User: How does this 65-residue minibinder sit on its target, histidyl-tRNA synthetase from Crocinitomix (possibly one domain of it)?

Starting design: MTFEEVKKKLKRQLKIAVKNGSNDDESKEDAIIKLKIDLYFKNIDITEEQFKELVKLVIEIFSKQ

Target: MTKYRLLNNEELQSFEDEFVKYLVVNGIAADDWKKMLDEKPEAAQQIVDLFSDVVFEKIMRSAKFLQIKRKSYVQAIQCLEDKMVMVALSTKNPDLDLQSVDWTTIDYKEFEIHSAEKSYEGKREEELYKLTEIGYYISEGDLFKALMLAAVQD

This is the structural model for those sequences.
């Protein structure tokens, strides 16, 4: 079993150049690959599975921020080399939807804010991937910076 | 934190949320996601069967009128 999910066909097409390079590095020419797809589909699938792990490992290794936005709360994470720094903001107001809020203009005094740190318990990239399975996505860090400023100004 | 303590805290929080009118499908999904987040960041180690039990509890509480 792979450490990460498999790339779907659309994603694999977007990484076509990288996949071709991966085949070459592993000694598989284009004709050999086409033949393998026809004659050894299980072996071909194993190569795609391994490539999927390489792609996701690289994505997670380069990830610097994660975030999640839900109706009643948001959380942003700075993914440092040895630990994560997280800031969360929540509301008890059922009329609000924090998924669509403009974070540059809101009054942070109306919300509950807290922060925490957590060291990685295992491999950094696999831990970050687990968070994406929960619902976090990679971000540029704007939400983290906004929430962290709000947390310290309180 | 023990599994039984997690379960009791979850029940209390969910009953309060339902009483306050947070009883739609989005609120149920939010509760399950929040449970996963809390388990991860509080380093609470439970079995897969224990996790399924907590998810069933969330679904059950949100299904009651």
């Amino acid at each position: 079993m792979t450490k990460y999910r498999l790339l779907n066909n659309e994603e694999l097409q977007s990484f076509e150049d990288e996949f071709v390079k991966y085949l070459v590095v592993n000694g598989i020419a284009a004709d050999d690959w086409k033949k393998m797809l026809d004659e050894k589909p299980e072996a071909a699938q194993q190569i795609v599975d391994l490539f999927s792990d390489v792609v996701f490992e690289k994505i997670m290794r380069s990830a610097k921020f994660l975030q999640i936005k839900r109706k009643s709360y948001v959380q942003a994470i700075q993914c440092l080399e040895d630990k994560m720094v997280m800031v969360a903001l929540s509301t008890k107001n059922p009329d609000l939807d924090l998924q669509s809020v403009d974070w540059t203009t809101i009054d942070y005094k109306e919300f509950e804010i807290h922060s925490a740190e957590k060291s990685y318990e295992g491999k950094r990239e696999e831990e970050l991937y687990k968070l994406t399975e929960i619902g976090y996505y990679i971000s540029e860090g704007d939400l983290f910076k906004a929430l962290m400023l709000a947390a310290v100004q309180d | 934190m023990t599994f039984e303590e997690v379960k009791k805290k979850l029940k209390r929080q969910l009953k309060i949320a339902v009483k306050n009118g947070s009883n739609d499908d989005e609120s149920k999904e939010d509760a399950i996601i929040k449970l996963k987040i809390d388990l991860y960041f509080k380093n609470i180690d439970i079995t897969e069967e224990q996790f399924k039990e907590l998810v069933k509890l969330v679904i059950e509480i949100f299904s009651k009128q």

Reply: Its second helix lies across target strands and a neighboring helix. Binder Ile37, Tyr40 and Phe41 cover a largely hydrophobic target patch including Ile68, Ile77, Met84, Met86 and Leu131, while binder Glu29 and Asp30 form salt bridges with target Arg70. All structures and binding changes here are computed, not measured.

User: With that as the baseline, what do the binder substitutions p.Tyr40Phe and p.Phe41Ala do?

Reply: Both original rings touch target Lys118 and Leu131, and Tyr40 hydrogen-bonds to target Glu127. The candidate ranks far worse, with no reliable pose. Losing the ring at 41 may leave a cavity, though neither substitution is isolated.

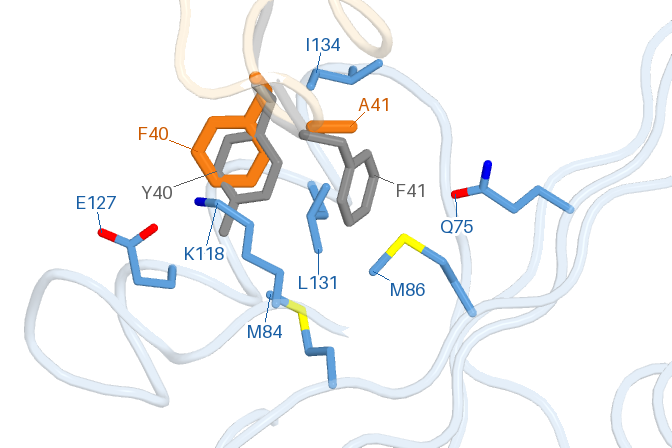
Binder p.Tyr40Phe and p.Phe41Ala overlaid on the baseline pose, with old side chains gray, new ones orange, and target residues, including Met86 and Lys118, blue. Throughout, dashed lines are the polar contacts of just the one model drawn; some don't hold up in repeat predictions, and the text doesn't count them.

User: What about p.Ile33Ala with p.Tyr40Phe?

Reply: Ile33 rests against target Arg70, and Tyr40 against target Met84. The pair is predicted to diminish binding sharply. No dependable placement emerges, so contacts cannot explain the loss.

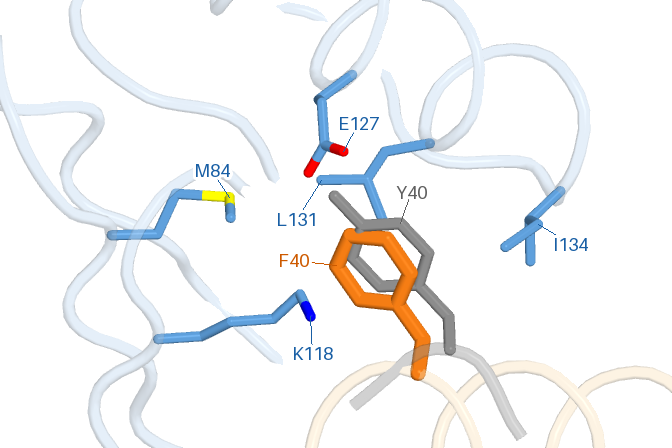
Binder p.Tyr40Phe beside target Met84, Lys118 and Glu127.

User: And p.Glu26Met with p.Ile33Leu?

Reply: Glu26 hydrogen-bonds to target Gln99 near the target's like-charged Asp97; Ile33 meets target Arg70. This candidate ranks far worse, its pose uncertain. A lost bond or altered branching might outweigh any relief of repulsion.

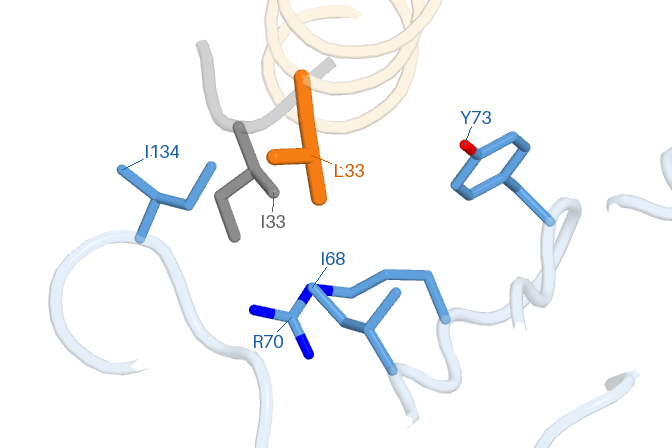
Binder p.Ile33Leu near target Ile68, Arg70 and Tyr73.

User: How do p.Lys34Gln and p.Tyr40Trp fare?

Reply: Lys34 lies against target Tyr73, and Tyr40 among target Met84, Lys118 and Leu131. The substitutions are expected to reduce affinity greatly. The binding geometry is unclear, but tryptophan may be too bulky here.

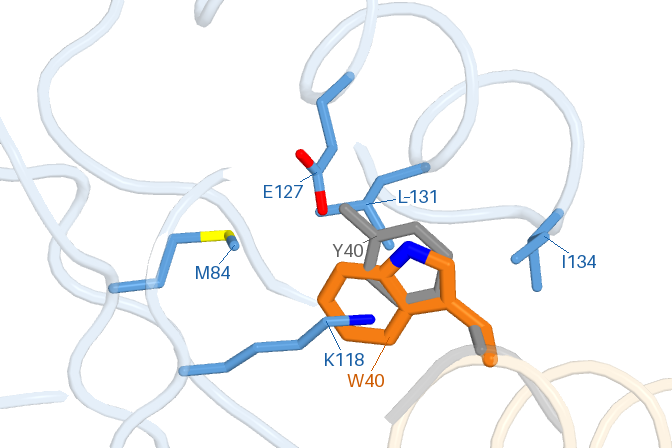
Binder p.Tyr40Trp with target Met84, Lys118 and Leu131.

User: What of p.Glu29Lys with p.Ile37Phe?

Reply: Glu29 pairs with target Arg70, and Ile37 touches target Ile68 and Tyr136. The combination is predicted to be strongly deleterious and has no convincing pose. Charge repulsion and crowding are both plausible.

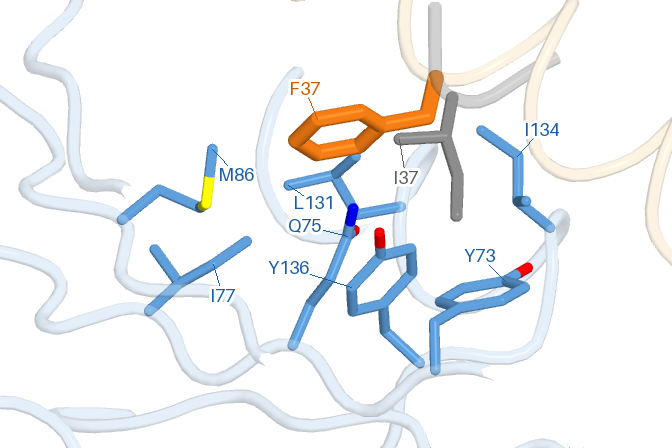
Binder p.Ile37Phe near target Tyr73, Gln75 and Tyr136.

User: And p.Asp30Trp with p.Asn43Tyr?

Reply: Asp30 bridges to target Arg70, while Asn43, in a loop, hydrogen-bonds to target Lys118. This candidate is predicted to bind far worse. It cannot be placed reliably, but the large rings probably sacrifice those polar interactions.

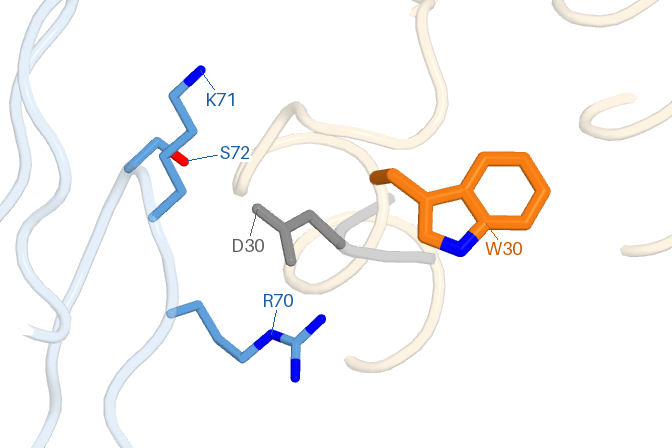
Binder p.Asp30Trp overlaid on the baseline pose beside target Arg70, Lys71 and Ser72.

User: What happens with p.Ile33Val and p.Phe41Leu?

Reply: Ile33 contacts target Arg70; Phe41 contacts target Ile77, Met86, Lys118 and Leu131. The candidate ranks far worse. Val33 only grazes the target, and Leu41 retains just target Met86. Binder Tyr40 and Asn43 gain contacts, apparently too little to offset the thinner packing.

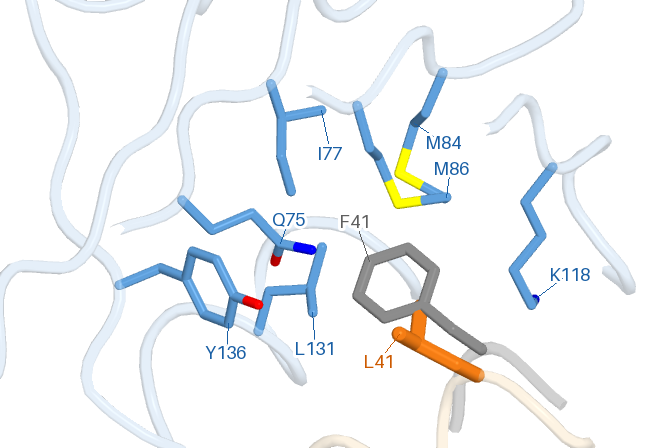
Binder p.Phe41Leu among target Ile77, Met86 and Leu131.

User: How about p.Phe41Trp with p.Asp45Lys?

Reply: Phe41 occupies that same patch, while loop residue Asp45 has no lasting target contact. The pair is expected to enhance affinity and becomes the baseline. Trp41 trades target Leu131 for Ala116 and hydrogen-bonds to target Tyr136. Lys45 forms a salt bridge with target Glu121, despite approaching target Lys118. The larger ring with its NH donor, the charge pair, or both may help.

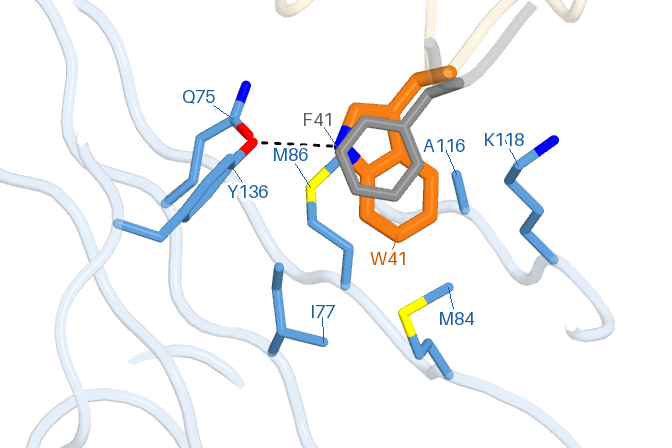
Binder p.Phe41Trp among target Met86, Ala116 and Tyr136.

User: What do p.Lys34Arg and p.Tyr40Phe do?

Reply: Lys34 leans on target Tyr73, and Tyr40 bonds to target Glu127. The pair is predicted to be neutral, so the baseline stays. Both new residues preserve the packing, suggesting that the lost hydroxyl bond matters little.

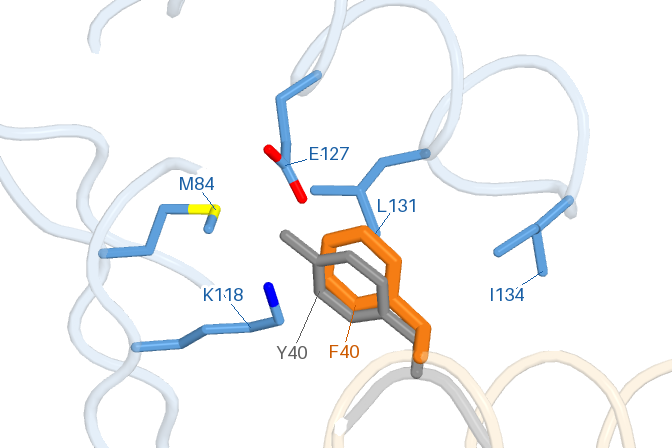
Binder p.Tyr40Phe near target Met84, Glu127 and Leu131.

User: And p.Lys34Asp with p.Tyr40Asp?

Reply: Lys34 again starts against target Tyr73, and Tyr40 against target Met84 and Leu131. This candidate ranks far worse. Asp34 and Asp40 form salt bridges with target Arg70 and Lys118, respectively, but the ring's packing disappears. Charge pairing seems a poor replacement for it.

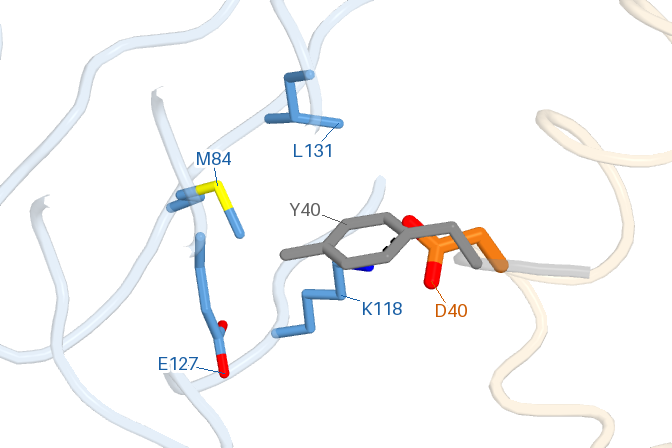
Binder p.Tyr40Asp beside target Met84, Lys118 and Glu127.

User: What about p.Ile37Glu with p.Tyr40Met?

Reply: Ile37 now touches target Ile68, Tyr73 and Tyr136, while Tyr40 spans target Met84 and Leu131. The substitutions are predicted to diminish binding greatly, leaving no trustworthy pose. Burying a charge or losing the ring could be responsible.

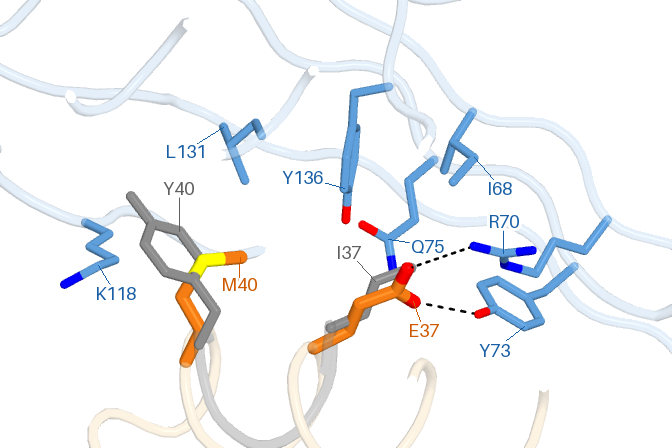
Binder p.Ile37Glu and p.Tyr40Met near target Ile68, Leu131 and Tyr136.

User: How do p.Ile33Ala and p.Asn43Gln compare?

Reply: In this baseline Ile33 only brushes the target around Arg70, and Asn43 bonds to target Lys118. The candidate ranks worse. Ala33 remains marginal, Gln43 loses the bond, and binder Lys42 replaces Lys45 as target Glu121's partner. The longer amide may fit the loop poorly, though alanine could also contribute.

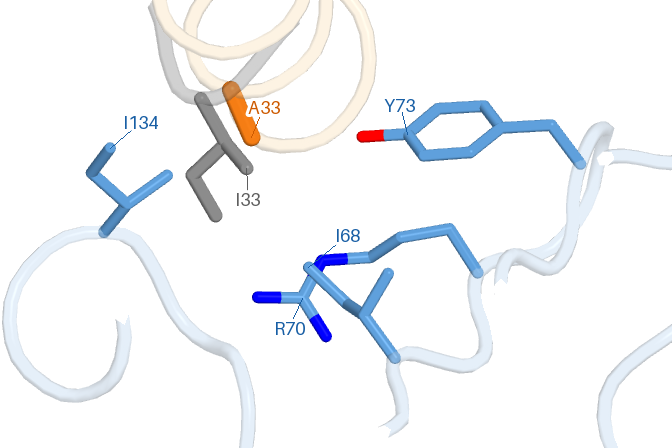
Binder p.Ile33Ala near target Arg70, Tyr73 and Ile134.

User: And p.Ser22Tyr with p.Ile37Gln?

Reply: Loop residue Ser22 has no persistent partner; Ile37 meets target Ile68, Tyr73 and Tyr136. The pair is predicted to boost binding and becomes the baseline. Tyr22 nestles against target Ser72, Lys92 and Pro94, hydrogen-bonding to the target backbone at Thr91 and Asn93. Gln37 bonds to target Tyr73 and Gln75. The ring extends the interface and the amide appears to suit its polar neighbors, but their contributions cannot be separated.

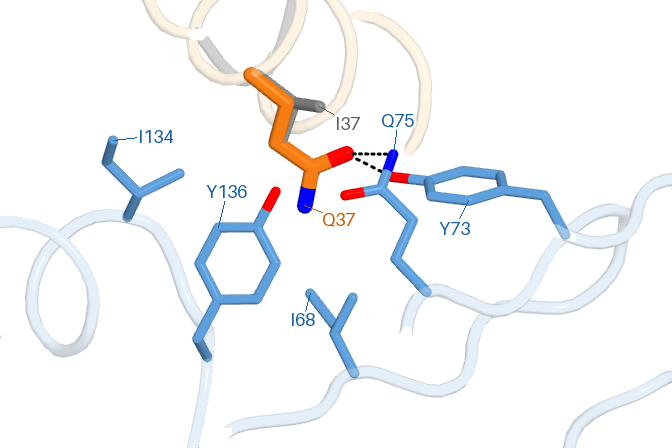
Binder p.Ile37Gln among target Tyr73, Gln75 and Tyr136.

User: What follows from p.Tyr22Phe with p.Tyr40Glu?

Reply: Tyr22 holds that target loop, and Tyr40 bonds to target Glu127. This candidate is predicted to bind far worse. Phe22 keeps its packing without the backbone bonds. Glu40 pairs with target Lys130 but leaves target Met84 and Leu131 and sits near the negative Glu127. Lost bonds, lost packing and repulsion could all contribute.

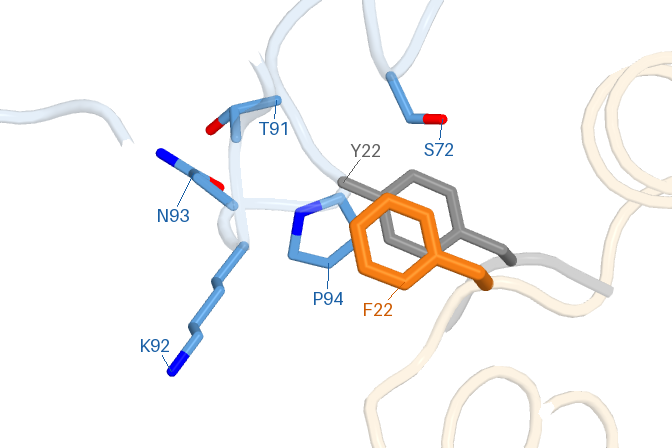
Binder p.Tyr22Phe beside target Thr91, Asn93 and Pro94.

User: What does p.Tyr40Phe do alone?

Reply: Tyr40 contacts target Met84, Lys118, Glu127 and Leu131. The candidate ranks about the same and is not carried forward. Phe40 loses the hydrogen bonds but keeps most packing and adds target Ile134, suggesting that the ring matters more than the hydroxyl.

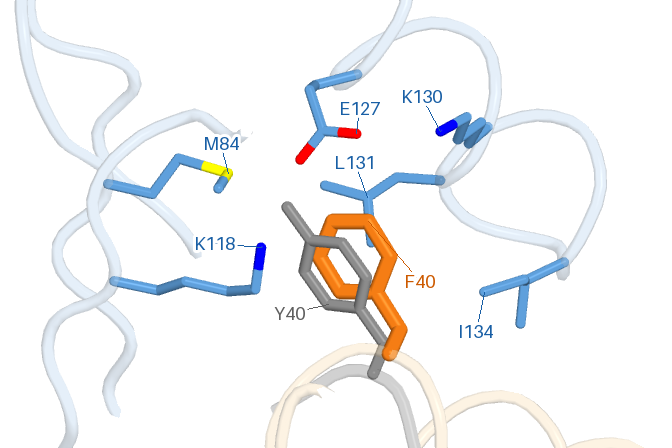
Binder p.Tyr40Phe among target Met84, Leu131 and Ile134.

User: And p.Lys42Met?

Reply: Lys42, on the second helix, makes no stable target contact. The substitution is predicted to be beneficial and is kept. Met42 makes none either. Binder Gln37 switches a hydrogen bond from target Gln75 to the backbone of target Ile134, Trp41 regains target Ala116, and Tyr40 loses a backbone bond with target Lys118. These shifts do not clearly explain the gain.

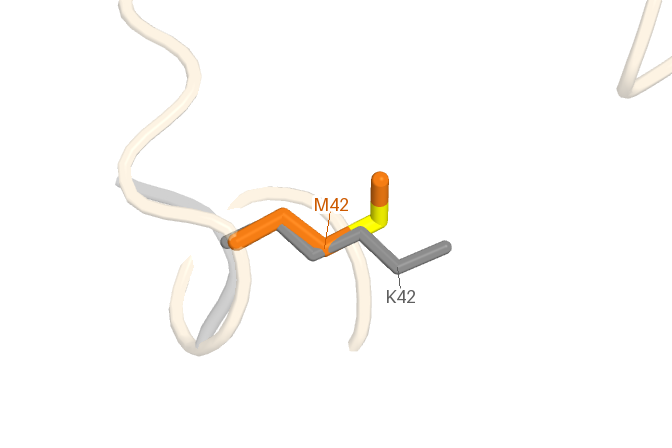
Binder p.Lys42Met, with no target residue close enough to draw.

User: Which design is best overall?

Reply: The one carrying p.Ser22Tyr, p.Ile37Gln, p.Phe41Trp, p.Lys42Met and p.Asp45Lys. It ranks far better than the start and has a confidently predicted interface.

Final design: MTFEEVKKKLKRQLKIAVKNGYNDDESKEDAIIKLKQDLYWMNIKITEEQFKELVKLVIEIFSKQ

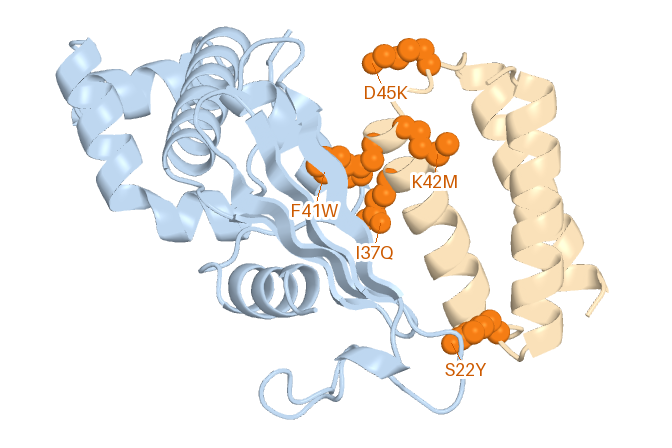
The final complex, with the target pale blue, the binder pale orange, and side chains differing from the start as orange spheres.

User: What does this target want from a binder?

Reply: The predictions favor an aromatic center: tyrosine or phenylalanine at binder position 40, against target Met84 and Leu131, and tryptophan at 41, against target Ile77 and Met86. Around it they favor Tyr22 reaching the target loop, an uncharged amide at 37, and binder Asp30, Asn43 and Lys45 meeting target Arg70, Lys118 and Glu121, respectively. Lysine or arginine suits 34. Met42 seems to help indirectly and is the only gain isolated from other substitutions.

They disfavor acids at 40, smaller side chains at 41, and replacing Ile33 or Asn43. Candidates with tryptophan or methionine at 40, phenylalanine or glutamate at 37, or changes to the acids facing target Arg70 also rank far worse. All these cautions come from paired substitutions, so individual blame remains uncertain.